A nanobody against a Verrucomicrobiota toxin-antitoxin repressor

An aspartate, a lone charge beside leucines and a methionine on a helical surface, marked the site. It belonged to our target, the cytotoxic translational repressor of a toxin-antitoxin stability system from Verrucomicrobiota, or possibly one domain of it. The binder was a 120-residue nanobody, numbered here sequentially rather than by an antibody scheme. Every structure and every effect on binding was computed, not measured.

The target sequence: MFQLTFSDQSMKALNGLDQLDQLAMMDAFAHLTAESLKNLDGSRLGTVSQKGQRMYRLRAKDYRIYFEVTGSILFARYILAPHSLKDFLVRSHLPLNEDFLEEEEPSFWNYLESLRKE

The starting nanobody: QVQLQESGGGLVQAGGSLRLSCAASGRIDDSFNLAWFRQTPGKEREFVAAIVMSSGTTLYADSVKGRLTISRGNAKNTVSLQMNVLKPDDTAVYYCAAVYFTDTGYDEYWGQGTQVTVSS

Backbone model:
């Protein structure tokens, strides 16, 4: 069982959602196991990486949660609204199919890091 | 596929208490969640509270925090909504919903509702 923690950005994003979307996120996290993180099976769970650094990506409805794992602690670093992801993909002339972001994509990694200032 | 039955509604004086229950049956797996909504005539259905059945994590609408408590019930696949310090504004039909989240949305199943009336 993982203990869930949040960055300033992800906590603010979470608190701005209606309760059904908050429930969706809590449900998605409740189904994570050490085995699911190891195998990365299913359409909900993936990764993003750059230069040996990696975060997991969790799909919860139309939202994306980027998180790190240390022991039994899940740290939700970023929560990305569906509009924001789509806008980034369009602005950057990237495919709307986000699966390619699991390959190393520096522009997306930099975009995520820019969310820390908000 | 999923059937929901609410119970426990009724008439109560302001400041009083009621305990609602919801029992889920049918094709239940460990990915379902239970939520309570309420509706007054002429208004849209309003979220009240929800629980992630697998973890016990709860969520509440701001208007009910501190007065209402959702918990898993004694019987399998049941939840209770303990309602304290009731106000006339809490008068509504209370609906139980089972919610299953997918990659892009959710499936939902609704009970028939139970009337709660709070007299001044």

At the outset, the binder's Asn33, in CDR1, hydrogen-bonded to the target's Asp27. CDR2 covered the target's Gln22, Leu23 and Met26, while CDR3 reached its Leu20, Ala24, Ser43, Arg44 and Lys61. Each candidate was made from the working design, the best so far, and compared with it.

Candidate 1 put asparagine in place of the binder's Ser54 and phenylalanine in place of Leu59, both in CDR2. It was predicted to lower affinity sharply, with no reliable pose. Ser54 had grazed the target's Ala30 and His31, and Leu59 had rested against its Gln22 and Leu23. A rigid ring may have fitted poorly there, though either mutation could have been responsible.

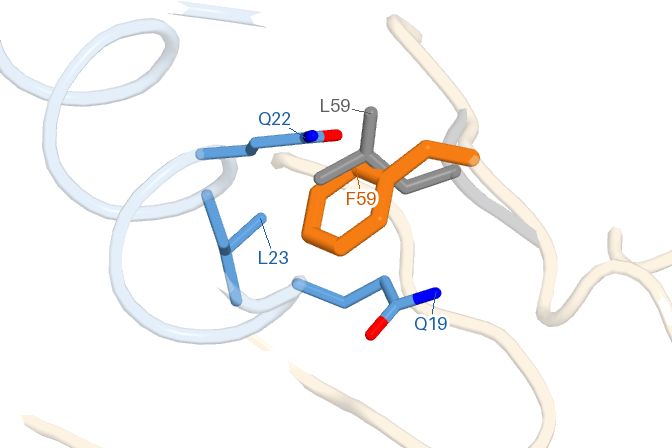
Phenylalanine in place of Leu59, overlaid on the earlier pose near the target's Gln19, Gln22 and Leu23, with the old side chain gray, the new one orange and target residues blue. The close-ups each come from a single predicted structure, whose polar contacts are dashed; the discussion ignores those that don't recur across predictions.

Candidate 2 had alanine in place of Val99 and asparagine in place of Gly105, both in the binder's CDR3. Modeling suggested much looser binding and gave no dependable complex. Val99 had leaned on the target's Leu20, and Gly105 had brushed its Lys61. Losing nonpolar surface or glycine's backbone freedom might have unsettled the loop.

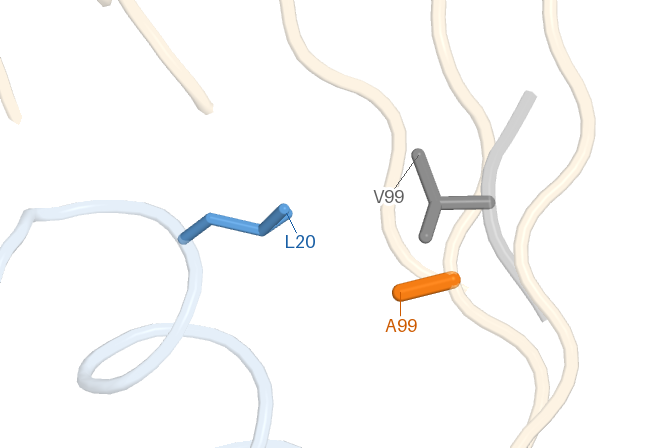
Alanine in place of Val99, with the target's Leu20.

Candidate 3 carried glycine in place of the binder's Ser31, in CDR1, and serine in place of Phe101, in CDR3. The computed verdict was strongly detrimental, with placement uncertain. Ser31 had only skimmed the target, but Phe101 had spanned its Leu20, Leu23, Ala24, Asp27 and Lys61. A small polar group seemed ill suited to that largely nonpolar patch, although glycine could also have loosened CDR1.

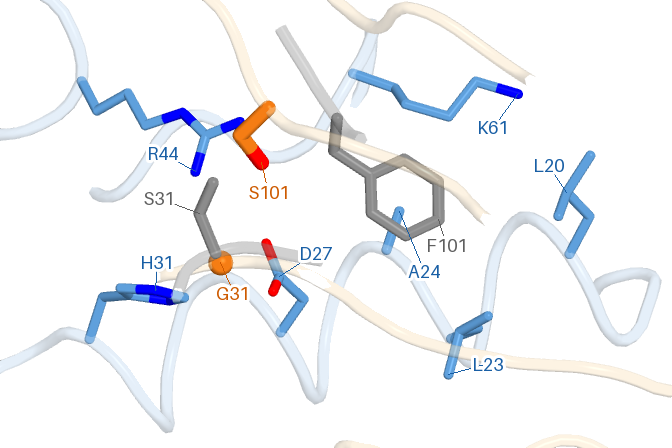
Serine in place of Phe101 and glycine in place of Ser31, overlaid on the earlier pose near the target's Leu23, Asp27 and His31.

Candidate 4 brought asparagine in place of the binder's Ser31 and isoleucine in place of Leu59. It was predicted to roughly preserve affinity. Asn31 and the backbone of the binder's Asp30 both gained hydrogen bonds to the target's His31. Ile59, still aliphatic, kept the target's Gln22 and Leu23 and added Gln19. Extra contacts brought no clear advantage, and we kept the starting design.

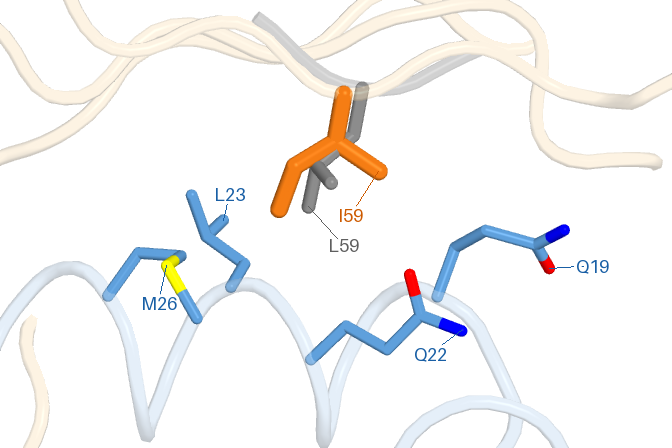
Isoleucine in place of Leu59, with the target's Gln19, Gln22, Leu23 and Met26.

Candidate 5 had leucine in place of the binder's Ser54 and asparagine in place of Tyr106, in CDR3. The modeled complex suggested tighter binding. Leu54 settled against the target's Ala30 and His31, which serine had hardly reached. Asn106 gave up tyrosine's contacts with the target's Leu20 and Lys61, and the binder's Asp103 lost its salt bridge to the target's Arg44. New nonpolar packing plausibly outweighed those losses, though neither mutation was tried alone. This became the working design.

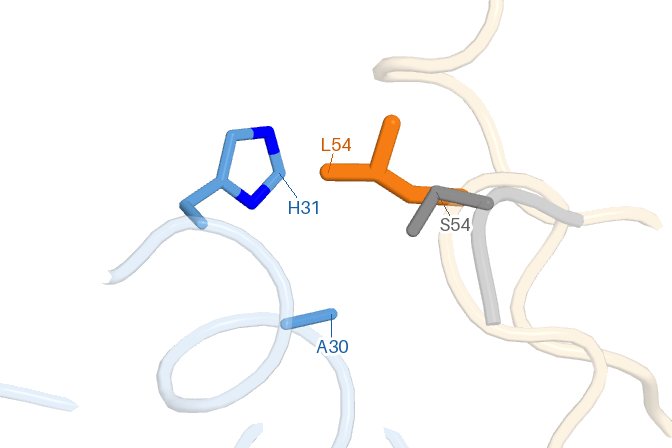
Leucine in place of Ser54, with the target's Ala30 and His31.

Candidate 6 put proline in place of the binder's Ala50, in CDR2, and glycine in place of Asp103, in CDR3. The prediction was heavily unfavorable, and no trustworthy pose emerged. Ala50 had sat against the target's Leu23, and Asp103 had hydrogen-bonded to its Ser43. Proline may have distorted the strand, while glycine removed the carboxylate.

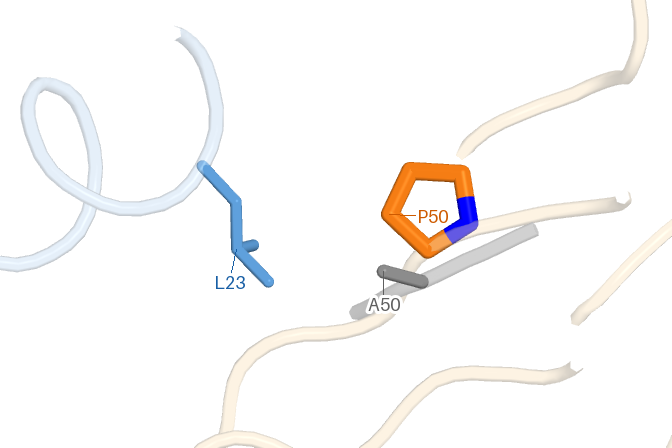
Proline in place of Ala50, overlaid on the earlier pose beside the target's Leu23.

Candidate 7 carried tyrosine in place of the binder's Asn33 and leucine in place of Ile51, in CDR2. Predicted affinity fell steeply, with no convincing placement. In the working design, Asn33 touched the target's Leu23 and hydrogen-bonded to its Asp27, whereas Ile51 made only glancing contact. A long aromatic side chain probably could not reproduce that short polar link.

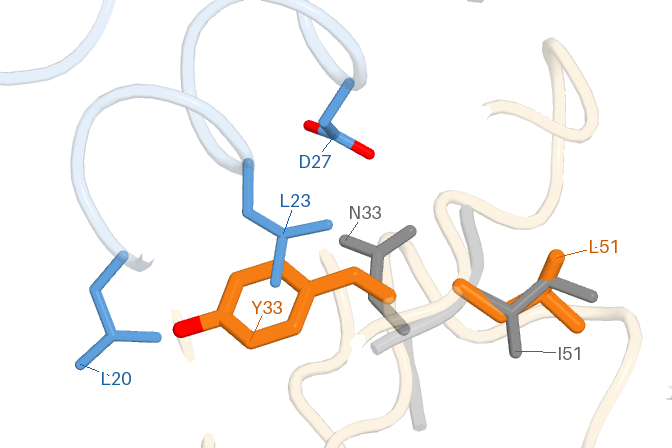
Tyrosine in place of Asn33 and leucine in place of Ile51, overlaid on the earlier pose near the target's Leu20, Leu23 and Asp27.

Candidate 8 had serine in place of the binder's Asn33 and valine in place of Ala50. The model pointed to far weaker binding and left the pose unresolved. Serine can donate a hydrogen bond but may have fallen short of the target's Asp27, and branched valine may have crowded its Leu23.

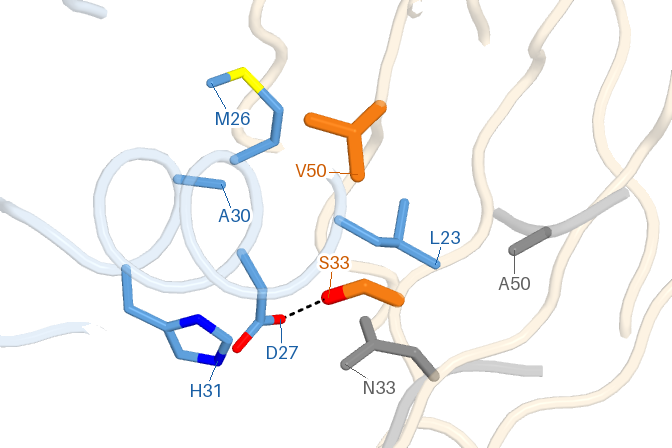
Serine in place of Asn33 and valine in place of Ala50, with the target's Leu23, Met26 and Asp27.

Candidate 9 brought glutamate in place of the binder's Asn33 and histidine in place of Ala50. The computed effect was severely detrimental, without a credible complex. In the old arrangement, glutamate would have faced the like charge of the target's Asp27, and histidine would have pushed a ring toward its Leu23. Either could explain the result.

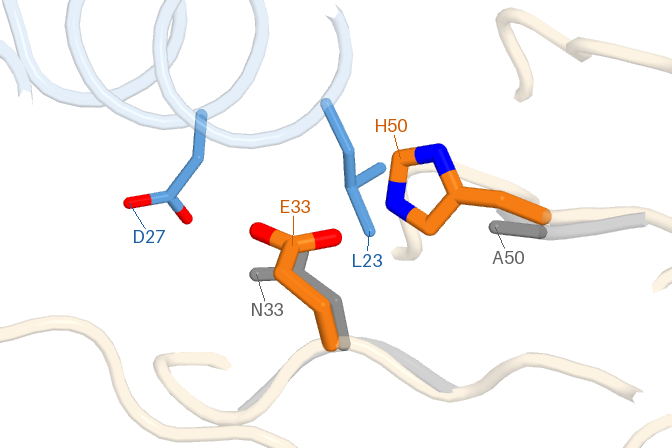
Glutamate in place of Asn33 and histidine in place of Ala50, overlaid on the earlier pose near the target's Leu23 and Asp27.

Candidate 10 put lysine in place of the binder's Asn33 and tryptophan in place of Glu108, in CDR3. It was predicted to be strongly affinity-lowering, and its orientation was uncertain. Lysine offered the target's Asp27 an opposite charge, so reach and shape may have mattered more than charge. However, the bulky tryptophan, where Glu108 had just brushed the target's Leu20, was another suspect.

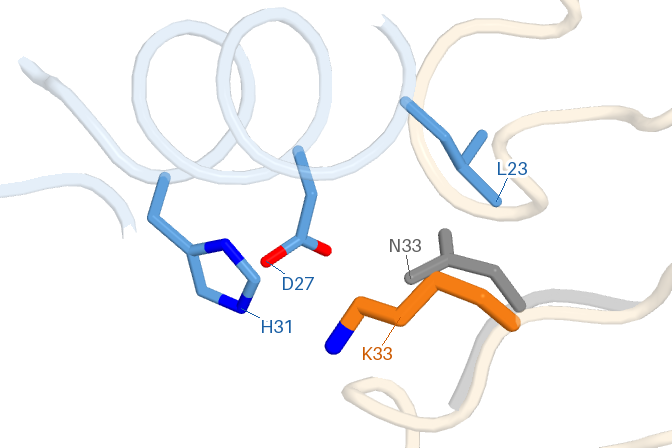
Lysine in place of Asn33, overlaid on the earlier pose near the target's Leu23, Asp27 and His31.

Candidate 11 had proline in place of the binder's Ser31 and leucine in place of Phe101. Modeling indicated greatly loosened binding, with no settled pose. By now Ser31 hydrogen-bonded to the target's His31, which proline's side chain could not do. Leucine stayed hydrophobic but lacked the flat ring that had covered the target's Leu23, Ala24, Asp27 and Lys61. The two effects could not be separated.

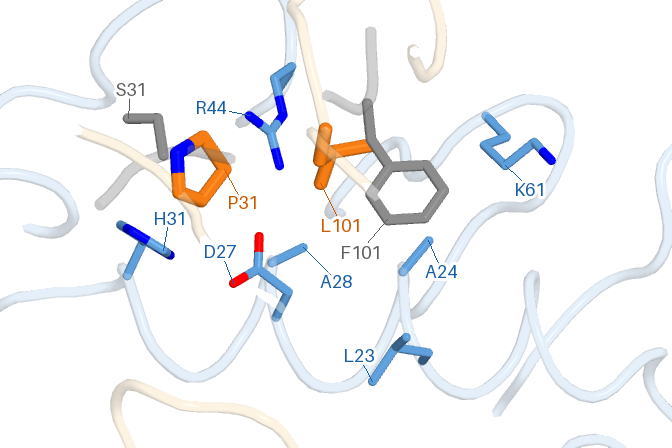
Leucine in place of Phe101 and proline in place of Ser31, with the target's Leu23, Ala24, Asp27 and His31.

Candidate 12 carried threonine in place of the binder's Ser31 and isoleucine in place of Val52, in CDR2. The predicted verdict was a large loss. Thr31 dropped the bond to the target's His31, and Ile52 kept the target's Met26 but traded Asp27 for Ala30. The binder's Asn33, Thr57 and Leu59 all lost packing, suggesting that a little added bulk had shifted the whole face.

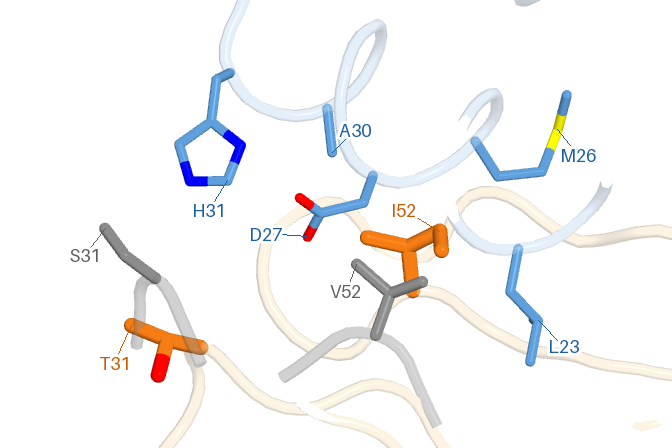
Isoleucine in place of Val52 and threonine in place of Ser31, with the target's Met26, Asp27, Ala30 and His31.

Candidate 13 brought arginine in place of the binder's Ser31 and serine in place of Ala50. It was predicted to lower affinity. Arg31 merely skimmed the target's Asp27 and His31, though the backbone of the binder's Asp30 picked up a bond to the latter. Ser50 still met the target's Leu23, but a hydroxyl was probably a poorer partner for leucine than a methyl.

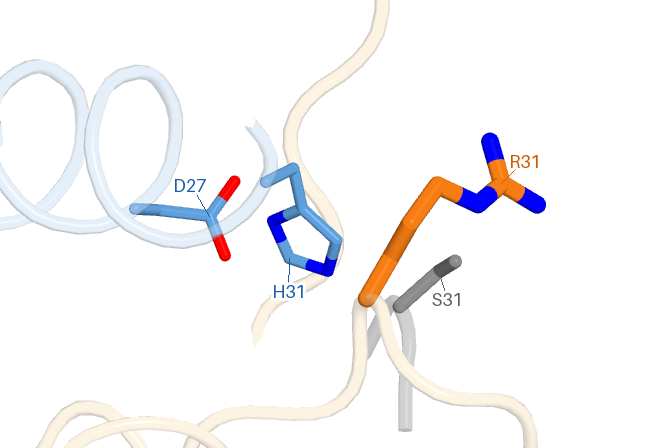
Arginine in place of Ser31, with the target's Asp27 and His31.

Candidate 14 put tyrosine in place of the binder's Thr57, in CDR2, and arginine in place of Tyr100, in CDR3. The modeled complex suggested stronger binding. Tyr57 stayed on the target's Met26, and aromatic rings generally pair well with methionine. Position 100 made no lasting contact before or after. Elsewhere, the binder's Asp30 backbone bonded to the target's His31, Phe101 regained the target's Leu20, and Asn106 bonded to the target's Lys61. Either mutation might have improved the seating, and both entered the working design.

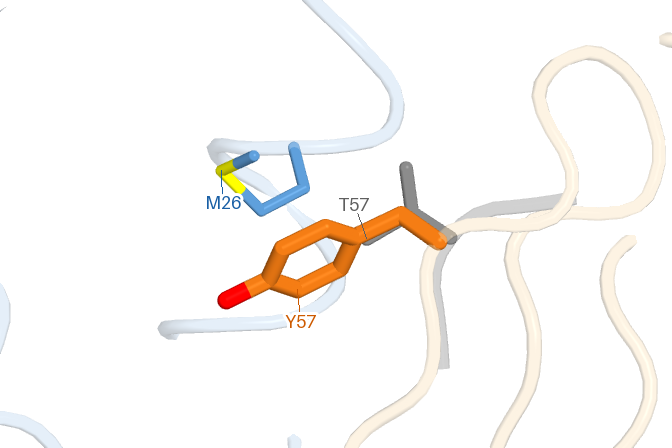
Tyrosine in place of Thr57, with the target's Met26.

Candidate 15 had tyrosine in place of the binder's Phe32, in CDR1, and alanine in place of Phe101. The computed effect was about neutral. Position 32 stayed off the interface, and Ala101 retained only the target's Ala24 and Lys61. The binder's Asp30 lost its bond, but its Asn33 and Val99 took up the target's Leu23 and Leu20, respectively, perhaps compensating. The ring was apparently dispensable in this setting, though the working design kept it.

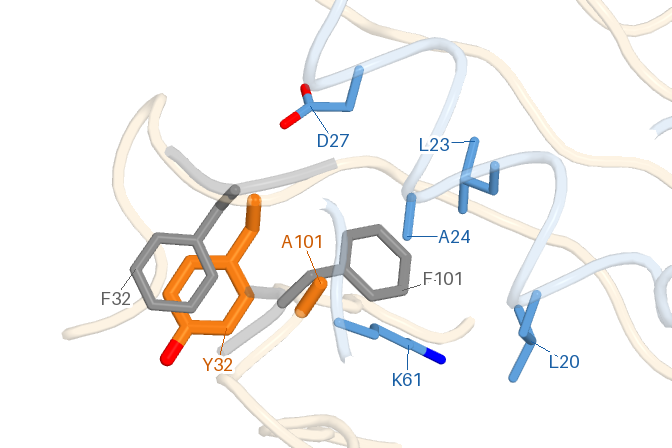
Alanine in place of Phe101 and tyrosine in place of Phe32, with the target's Leu20, Leu23, Ala24 and Lys61.

Candidate 16 carried isoleucine in place of the binder's Val52 and asparagine in place of Phe101. Predicted affinity declined. Ile52 kept its contacts and, like the binder's Val99, gained the target's Leu23, but Asn101 held only the target's Ala24. An amide may have suited this patch less well than alanine, although isoleucine had also appeared in an earlier loss.

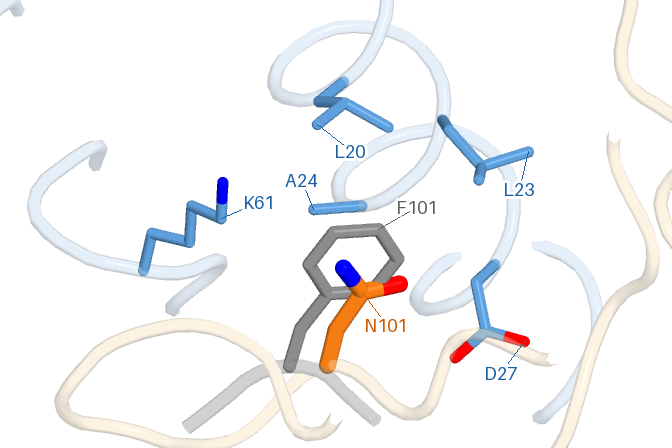
Asparagine in place of Phe101, with the target's Leu20, Leu23, Ala24, Asp27 and Lys61.

Candidate 17 brought proline in place of both Leu59 and Phe101 of the binder. The model suggested looser binding. Pro59 kept the target's Leu23 and swapped Gln22 for Gln19, while Pro101 retained only the target's Ala24. Other binder residues closed on the target's leucines, but the binder's Ser55 left the target's Met1. Repacking apparently could not offset shorter side chains and a constrained backbone.

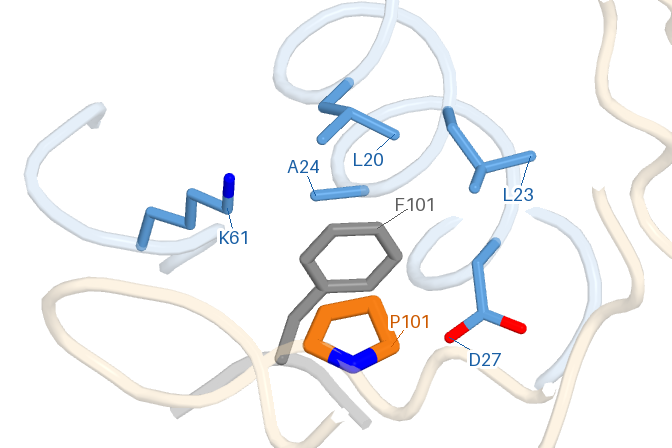
Proline in place of Phe101, with the target's Leu20, Leu23, Ala24, Asp27 and Lys61.

Candidate 18 had leucine in place of the binder's Ala50 and tyrosine in place of Phe101. The predicted verdict was strongly detrimental, with no reliable complex. Leucine probably crowded the target's Leu23, consistent with the other large side chains at position 50. Tyrosine kept the ring, but its hydroxyl may also have been hard to accommodate.

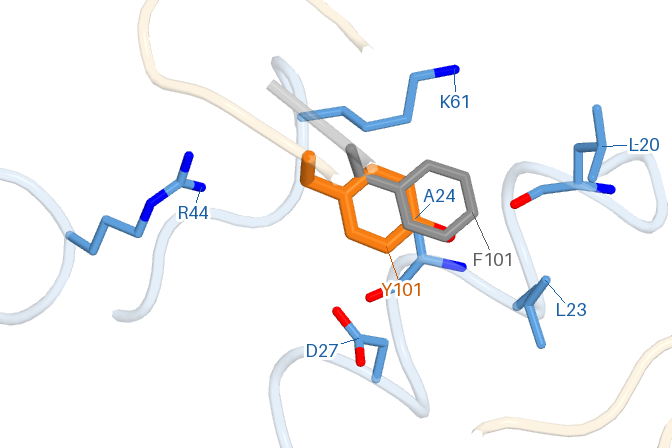
Tyrosine in place of Phe101, overlaid on the earlier pose near the target's Leu20, Leu23, Asp27 and Lys61.

The best design overall was candidate 14, carrying Leu54, Tyr57, Arg100 and Asn106. It was predicted to bind far better than the starting nanobody, with moderate confidence in the modeled interface.

Its sequence: QVQLQESGGGLVQAGGSLRLSCAASGRIDDSFNLAWFRQTPGKEREFVAAIVMLSGYTLYADSVKGRLTISRGNAKNTVSLQMNVLKPDDTAVYYCAAVRFTDTGNDEYWGQGTQVTVSS

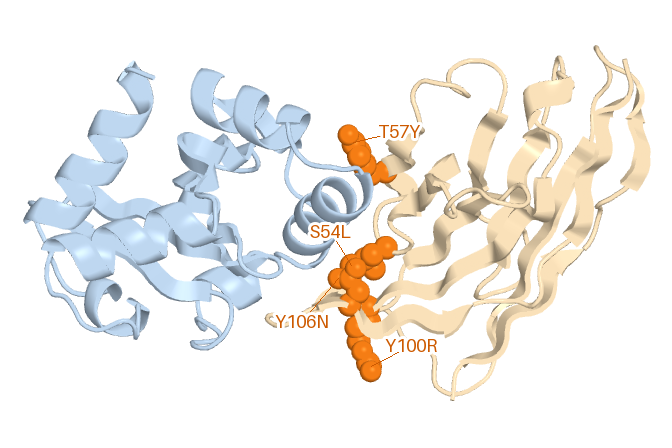
The final complex, with the target pale blue, the binder pale orange and the side chains that differ from the start as orange spheres.

So what did this target want? The predictions favored a compact hydrogen-bond donor, the binder's Asn33, facing the target's Asp27, surrounded by closely fitted nonpolar side chains. On the binder, that meant a tiny Ala50 and an aliphatic residue at 59 against the target's Leu23, Val52 and an aromatic Tyr57 against its Met26, and Leu54 over its Ala30 and His31. The binder's Phe101 gave the broadest coverage, although alanine was tolerated alongside Tyr32. Framework Phe37 and Phe47 met the target's Leu20 and Gln19, and the binder's Asp30 backbone and Asn106 supplied hydrogen bonds to the target's His31 and Lys61.

The predictions argued against replacing the binder's Asn33 or Ala50, enlarging Val52, putting polar groups at 101, or introducing proline at the interface. Because every mutation came with a partner, these preferences remained inferences. What the models favored was preserving the snug center and extending nonpolar contact at its edges.